The nanobody covered a largely nonpolar surface of its target, a BFN domain-containing protein, formed by N-terminal strands, a neighbouring helix and the helices and loops of the C-terminal region. All structures were modelled, and every effect on binding was predicted from them rather than measured.

Target sequence: MLIEMKVEGLLFDPRSGMYILLLQQVDGEETLPIWIGKPEADSIALALGKVLTPRPLTHDLIKNILDELEVRITKVVITDLIDNTYYALIYTHDGIREKTIDSRPSDAVAIALRVQAPIFVEEGIFELRKADELEEWLKNLKPEDFGNIM

Starting nanobody, numbered sequentially rather than by an antibody scheme: EVQLLESGGGEVQPGGSLRLSCAASGFSFKWALMSWYRQAPGKQREWVSTINPGGVTYYAESVKGRFTISRDNAKNTLYLQMSSLRAEDTAVYYCAAKLLLVTVPGKPLDPNAIYWGQGTLVTVKP

Predicted complex (target, then binder):
Amino acid sequence: MLIEMKVEGLLFDPRSGMYILLLQQVDGEETLPIWIGKPEADSIALALGKVLTPRPLTHDLIKNILDELEVRITKVVITDLIDNTYYALIYTHDGIREKTIDSRPSDAVAIALRVQAPIFVEEGIFELRKADELEEWLKNLKPEDFGNIM
Amino acid sequence: EVQLLESGGGEVQPGGSLRLSCAASGFSFKWALMSWYRQAPGKQREWVSTINPGGVTYYAESVKGRFTISRDNAKNTLYLQMSSLRAEDTAVYYCAAKLLLVTVPGKPLDPNAIYWGQGTLVTVKP
């Protein structure tokens, strides 16, 4: 049902200027690549390094708001792939009941890393996604895409 | 700390073969774009070959059909099999890595950074 994932890291895609968020199955072989924008990639990178910024950035502010309202994030789940768009839910609990918040996977992961919440993917995602997407991307990387490699 | 250590260079007769190795550490080797460069005396460093993380290979025209680049991700080692060697192949051969996986968060991403080994000398004698 739910497959626990960890952030393996971010890959830079020089052709699009975007980043690839690599999620790796905990205790398994499945990998899920998700193309995300630079602002979200930078936010995830800061969280992975536990970098303190002088002022709270957007994902820090969201965490601070939930902390002030005494709402805990219990997990995040990448739930659907529809028309090449991944969907996620942020699970919250206020001490009385559980609720969910619709989110982009990039935002959900950025927040989960800040609060140390587990990250999951619905098992069905691995049946819906293009299994060879990362392989195809790798096959099309050329030395000139990276400037100095030549 | 990123480290690249080349080995396998030496003297060889024209038409001979050598296999170069580059032992890598301090980074995610499987997600690195790995290359060989060479520099002949008095010349600028030139690109020889590249292998990407997906195993796709690229060669300079001057070495196509004679050199084969490969990688062993389990051993974190890059190889260059050189055959049909010629006098113009005489050079110091360098291993180079371009890191694609950002696993040290909070540092500026530098997509242009290249890490270099110390080099290994290949001499093709007449």
């Amino acid at each position: 049902m739910l497959i626990e994932m960890k952030v393996e890291g971010l890959l830079f895609d020089p052709r699009s200027g975007m980043y690839i968020l690599l999620l790796q199955q905990v205790d398994g072989e499945e990998t899920l690549p998700i193309w995300i924008g630079k602002p979200e990639a930078d936010s995830i990178a800061l969280a992975l390094g536990k970098v303190l910024t002088p002022r709270p950035l957007t994902h820090d502010l969201i965490k601070n708001i939930l902390d002030e309202l005494e709402v805990r994030i219990t997990k995040v789940v990448i739930t659907d792939l529809i028309d090449n768009t991944y969907y996620a839910l942020i699970y919250t609990h206020d001490g009385i009941r559980e609720k969910t918040i619709d989110s982009r996977p990039s935002d959900a992961v950025a927040i989960a890393l800040r609060v140390q919440a587990p990250i999951f993917v619905e098992e069905g995602i691995f049946e819906l996604r293009k299994a060879d997407e990362l392989e195809e991307w790798l096959k099309n990387l050329k030395p000139e895409d990276f400037g100095n490699i030549m | 700390e990123v480290q690249l250590l080349e080995s396998g260079g030496g003297e060889v007769q024209p038409g001979g073969s050598l296999r170069l190795s580059c032992a890598a550490s301090g980074f995610s080797f499987k997600w690195a774009l790995m290359s060989w460069y060479r520099q002949a005396p008095g010349k600028q460093r030139e690109w020889v070959s590249t292998i990407n993380p997906g195993g796709v290979t690229y060669y300079a025209e001057s070495v196509k059909g004679r050199f084969t680049i490969s990688r062993d991700n389990a051993k974190n080692t890059l190889y260059l099999q050189m055959s049909s060697l010629r006098a113009e192949d005489t050079a110091v051969y360098y291993c180079a890595a371009k890191l694609l996986l950002v696993t040290v968060p909070g540092k500026p991403l530098d997509p242009n950074a290249i890490y270099w080994g110390q080099g290994t000398l290949v001499t093709v004698k007449p």

Each trial was built on and compared with the baseline, meaning the best design up to that point.

## Trial 1: T103A

T103A shortened a CDR3 threonine that only grazed target E8. Taken alone, the swap was predicted to tighten binding, and it entered the baseline. A103 formed a backbone-to-backbone hydrogen bond with target L10 and rested against L10 and A45, although binder N52 lost its bond to target L141. A smaller side chain probably let the loop approach the target strand.

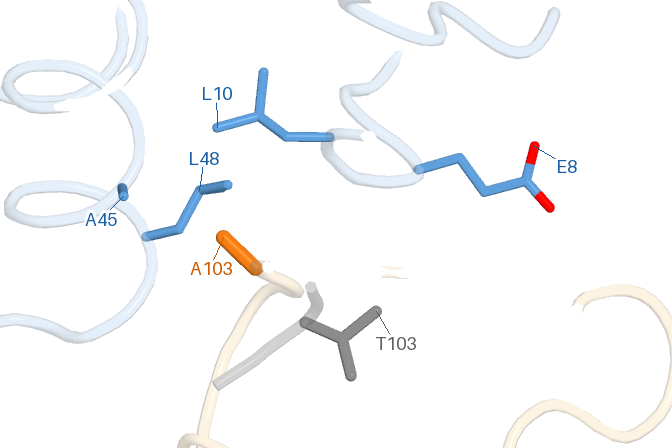
T103A near target E8, L10, A45 and L48, with the old side chain gray, the new one orange and target residues blue. Each close-up shows one of several predicted models, with close polar atoms joined by dashes; the description keeps to bonds found in a majority of the models.

## Trial 2: Y58I

Y58I replaced a CDR2 tyrosine that touched target P143 and hydrogen-bonded to the backbone of L141. The variant behaved in the model as a binder equivalent to the baseline and was not kept. I58 retained only the P143 contact, suggesting that the hydroxyl bond contributed little.

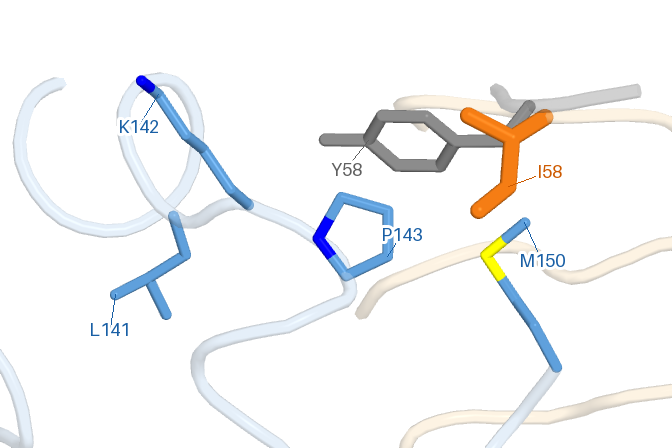
Y58I beside target L141, K142, P143 and M150.

## Trial 3: L33M

L33M altered a CDR1 leucine lying against target F146. Introduced into this binder, it was a predicted improvement for binding and was carried forward. M33 reached target L141 as well as F146, while binder N52 gained hydrogen bonds to the backbone of target K139 and L141. The flexible, unbranched methionine may have fitted this nonpolar patch better.

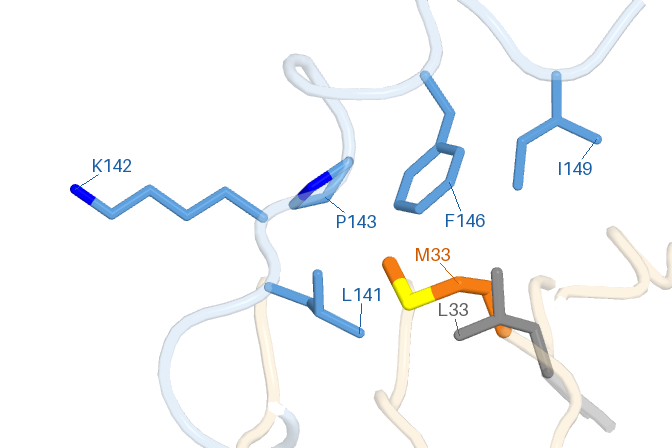
L33M with target L141, P143, F146 and I149.

## Trial 4: L109V

L109V trimmed a CDR3 leucine that contacted target A45. When placed in the baseline, it left predicted binding about where it was and was set aside. V109 had no consistent partner, and binder L100 lost its backbone bond to target F12, apparently at little cost.

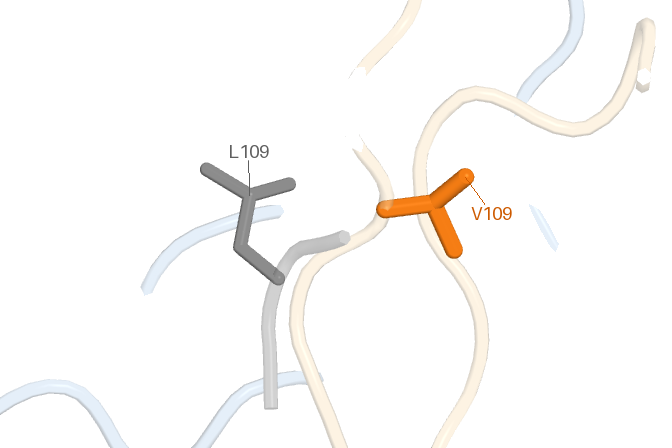
L109V with the old binder superposed on the new pose and no target residue close enough to draw.

## Trial 5: A103G and K107R

Two CDR3 swaps were combined. A103 had bonded to the backbone of target L10 and touched L10 and A45, whereas K107 only skirted target L48 and G49. The variant showed essentially unchanged predicted binding, and the baseline stood. G103 kept only marginal contacts and R107 had no steady ones. This was compatible with small size mattering more at position 103 than the alanine methyl group, though neither swap was tested separately.

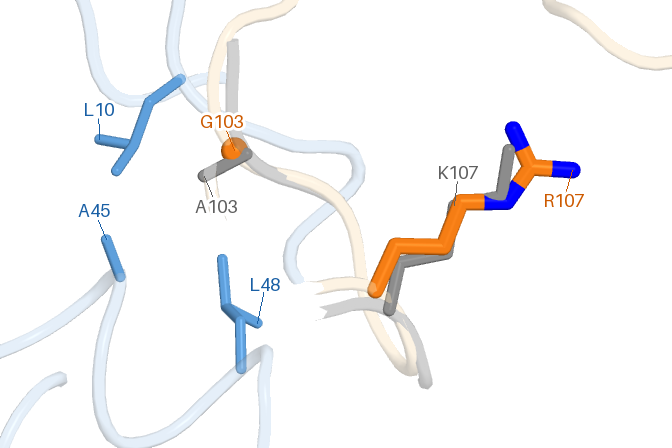
A103G and K107R with target L10, A45 and L48.

## Trial 6: N52E

N52E replaced a CDR2 asparagine that hydrogen-bonded to the backbone of target L138, K139 and L141. On its own, the swap was predicted to make binding far weaker, and it was rejected. E52 made none of those bonds, and binder M33 lost contact with target L141 and F146. Glutamate is longer and cannot donate side-chain hydrogen bonds, so it probably suited the backbone carbonyls at this helix end poorly.

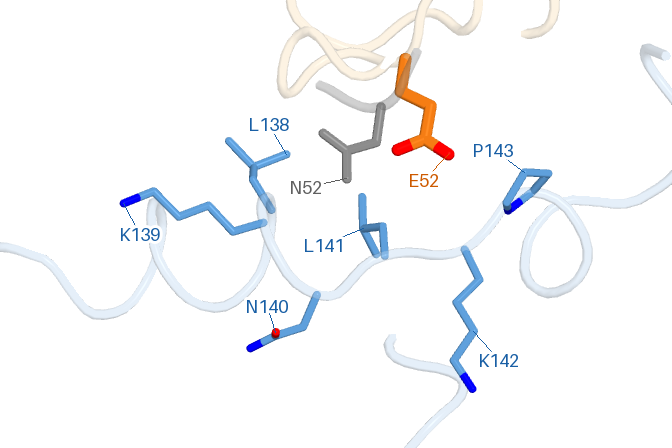
N52E beside target residues L138 to P143.

## Trial 7: L101R

L101R put a charge in place of a CDR3 leucine lying across target G9, L10 and L11. The variant behaved as a predicted equal of the baseline and was not adopted. R101 kept the L11 contact and bonded to the backbone of target E8, but binder W31 and Y58 lost their hydrogen bonds to the target. Gains and losses may have cancelled.

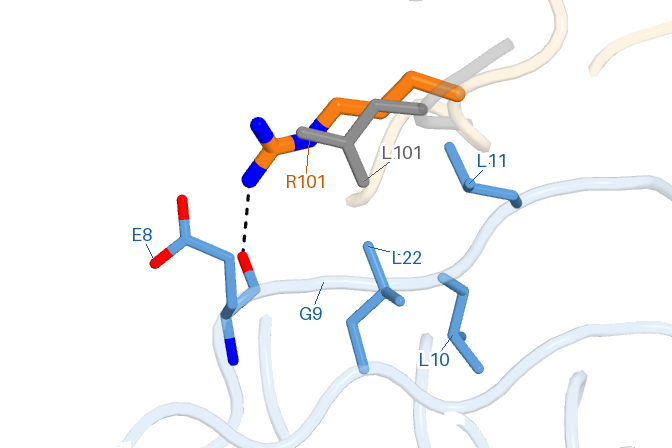
L101R with target E8, G9, L10, L11 and L22.

## Trial 8: P105F

P105F exchanged a CDR3 proline that rested on target L48. In this binder, it was a setback for computed binding, so proline stayed. F105 merely brushed target G49, and binder L100, A103 and G106 lost their backbone bonds to target F12, L10 and L48, respectively. The proline ring probably held the loop in a shape that supported those bonds.

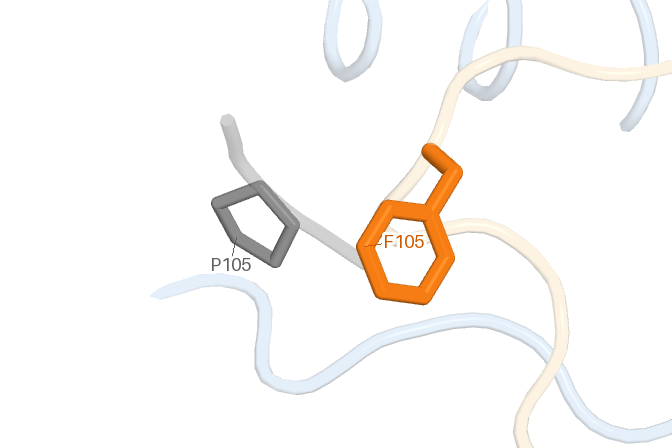
P105F with the old binder overlaid on the new pose and no target residue near enough to show.

## Trial 9: M33R and L101Y

These swaps replaced M33, which touched target L141 and F146, and L101, which covered target G9 to L11. Placed together in the baseline, they shifted predicted binding sharply for the worse and were dropped. R33 bonded to the backbone of target K142 and touched F146 and M150, but left L141. Y101 spread to target L22 and hydrogen-bonded to E8, while binder W31 lost its own bond there. A charge on the nonpolar patch was a plausible cause, but the tyrosine could not be excluded.

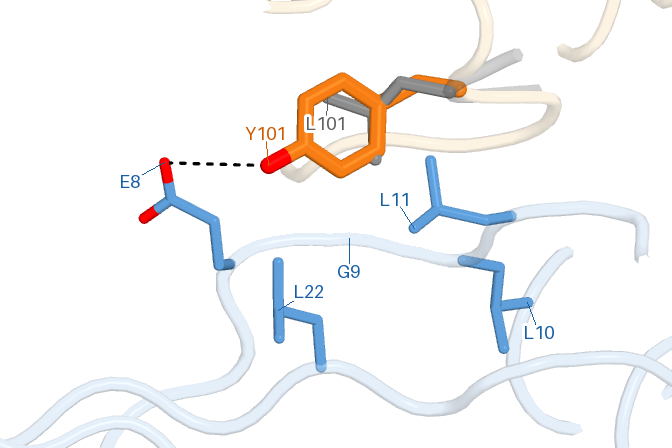
L101Y with target E8, G9, L10, L11 and L22.

## Trial 10: V102G

V102G removed the side chain of a CDR3 valine that contacted target L10 and Y19 and paired with the L10 backbone. The variant showed far poorer predicted binding and was discarded. G102 held no stable contact, the pose moved, and binder A103 also lost its bond to target L10. Branched valine favors an extended backbone, so flexible glycine probably undermined both strand pairing and packing.

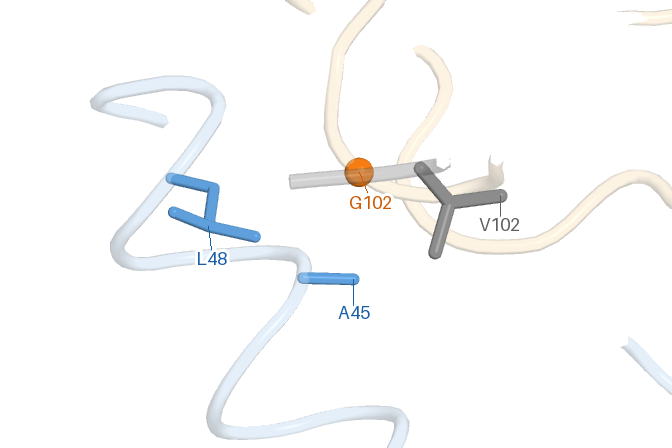
V102G with target A45 and L48, the old binder superposed on the new pose.

## Trial 11: W31Y and P108I

In CDR1, W31 had hydrogen-bonded to target E8 and sat among L11, L22, L134 and L138; in CDR3, P108 scarcely reached target G49. Taken as a pair, the swaps were predicted to tighten binding, and both joined the baseline. Y31 kept the leucine contacts without the E8 bond, and I108 settled against target A45 and L46. Added nonpolar contact with that helix may have helped, but neither swap could be credited individually.

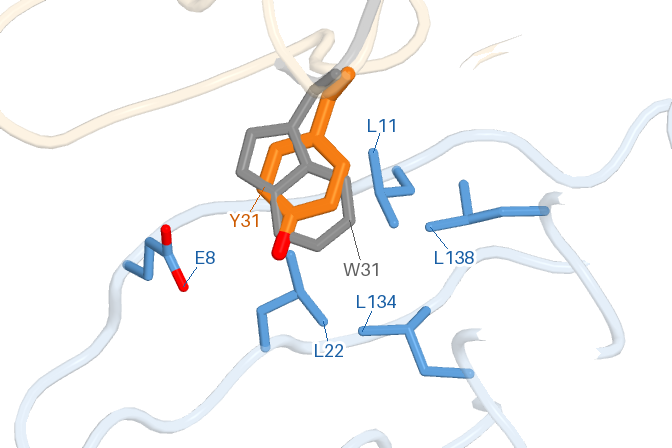
W31Y among target E8, L11, L22, L134 and L138.

## Trial 12: N52D

N52D substituted an acid of similar size for the asparagine bonded to the backbone of target L138, K139 and L141. The variant behaved as a compromised binder in the model and was not retained. D52 only grazed target L141, and binder M33, T50 and V56 each lost a contact. Because length was preserved, the result pointed to the missing amide donor or the added negative charge.

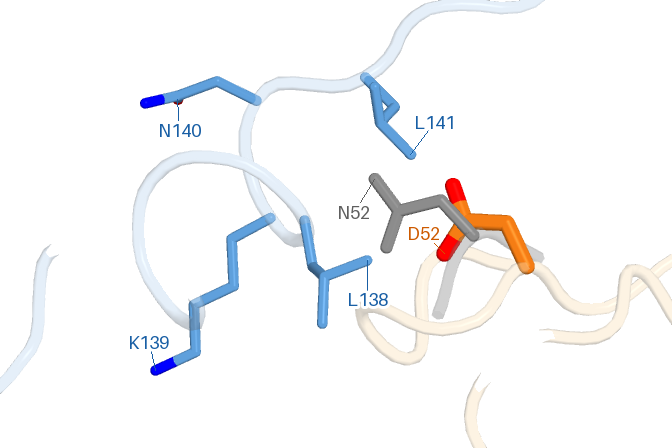
N52D beside target L138, K139, N140 and L141.

## Trial 13: G54A

G54A added a methyl group to a CDR2 glycine at the fringe of target L138 and K139. Its introduction was a neutral change for predicted binding, and glycine remained. A54 contacted both residues, but binder N52 no longer lay against target K139, nor binder I108 against target L46, which may have offset the gain.

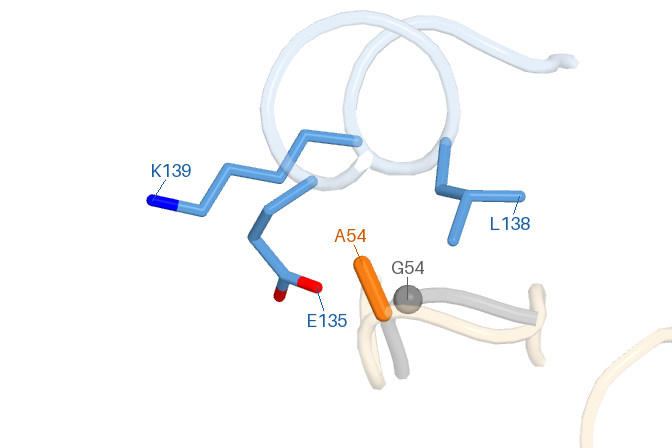
G54A near target E135, L138 and K139.

## Trial 14: V102T and G106L

V102 had paired with the backbone of target L10 and touched L10 and Y19, while G106 had bonded to the backbone of target L48. In the baseline, the two swaps shifted computed binding unfavorably, and neither was kept. T102 preserved the pairing and added a hydrogen bond to L10, but lost the nonpolar contacts. L106 lost the L48 bond, and binder P105 also left that residue. Either polarity at 102 or bulk at 106 could have been responsible.

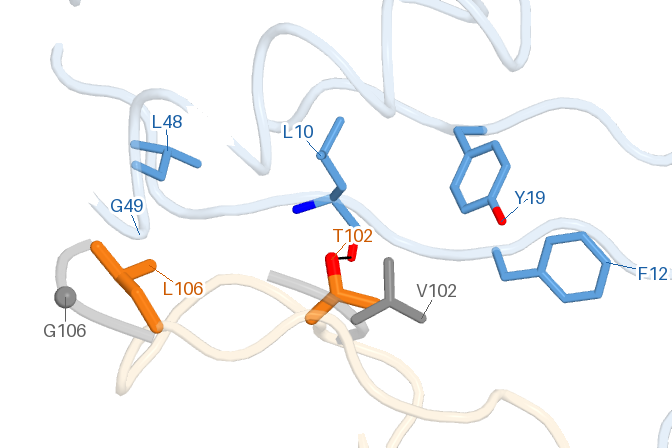
V102T and G106L with target L10, F12, Y19, L48 and G49.

## Trial 15: N52L and P53F

These adjacent CDR2 swaps replaced N52, with its bonds to the target backbone, and P53, which lay against target L138 and L141. The variant showed poorer predicted binding and was rejected. L52 touched target K142 and P143 without hydrogen bonding, and F53 added target F146 to the proline's contacts. The extra packing apparently did not make up for the lost amide, though the two effects were not separated.

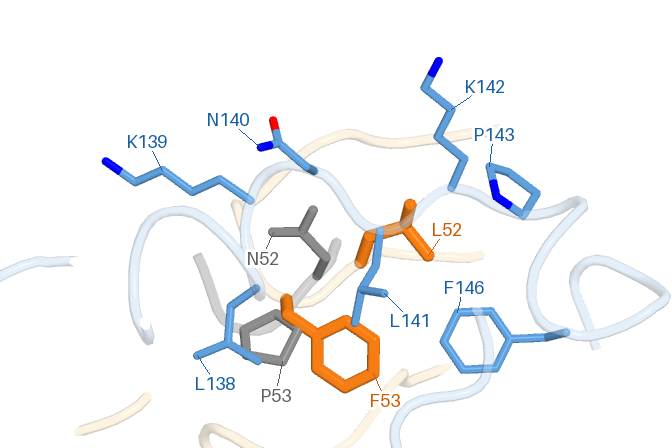
N52L and P53F beside target L138 to P143 and F146.

## Trial 16: L109Y

L109Y enlarged a CDR3 leucine that had no consistent target contact in this baseline. Taken alone, it was predicted to strengthen binding and was adopted. Y109 had no steady partner either. Elsewhere, binder L101, V102 and I108 gained contacts with target L10, F12 and G49, respectively, while others lapsed, including the salt bridge from binder K30 to target E8. The contacts did not clearly explain the gain.

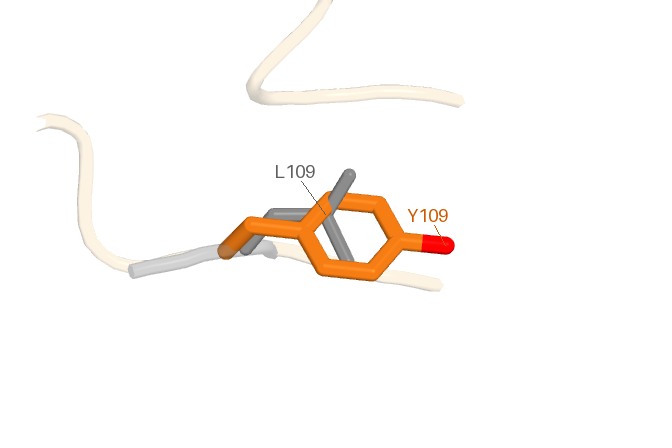
L109Y, with no target residue close enough to draw.

## The resulting design

The best design carried W31Y, L33M, T103A, P108I and L109Y. It was predicted to bind far better than the start, with a confidently modelled interface.

Final sequence: EVQLLESGGGEVQPGGSLRLSCAASGFSFKYAMMSWYRQAPGKQREWVSTINPGGVTYYAESVKGRFTISRDNAKNTLYLQMSSLRAEDTAVYYCAAKLLLVAVPGKIYDPNAIYWGQGTLVTVKP

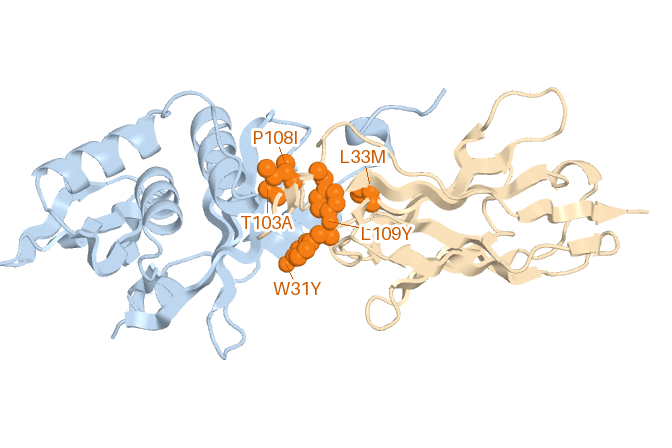
The final complex, with the target pale blue, the binder pale orange and side chains that differ from the start as orange spheres.

The predictions favored a CDR3 that paired its backbone with target L10, F12 and L48, using valine at 102, a small residue at 103 and proline at 105. Glycine at 106, isoleucine at 108 against the target helix and tyrosine at 31 among the target leucines were supported only by paired swaps, while tyrosine at 109 helped for unclear reasons. Against the target's C-terminal region, they favored methionine at binder position 33, covering target L141 and F146, and asparagine at 52, offering a neutral amide to the target backbone.

Binder positions 54, 58 and 101 each tolerated a single swap. The changes to avoid, as modelled, were an acid at 52, glycine at 102 and phenylalanine at 105, along with the pairs M33R with L101Y, V102T with G106L, and N52L with P53F.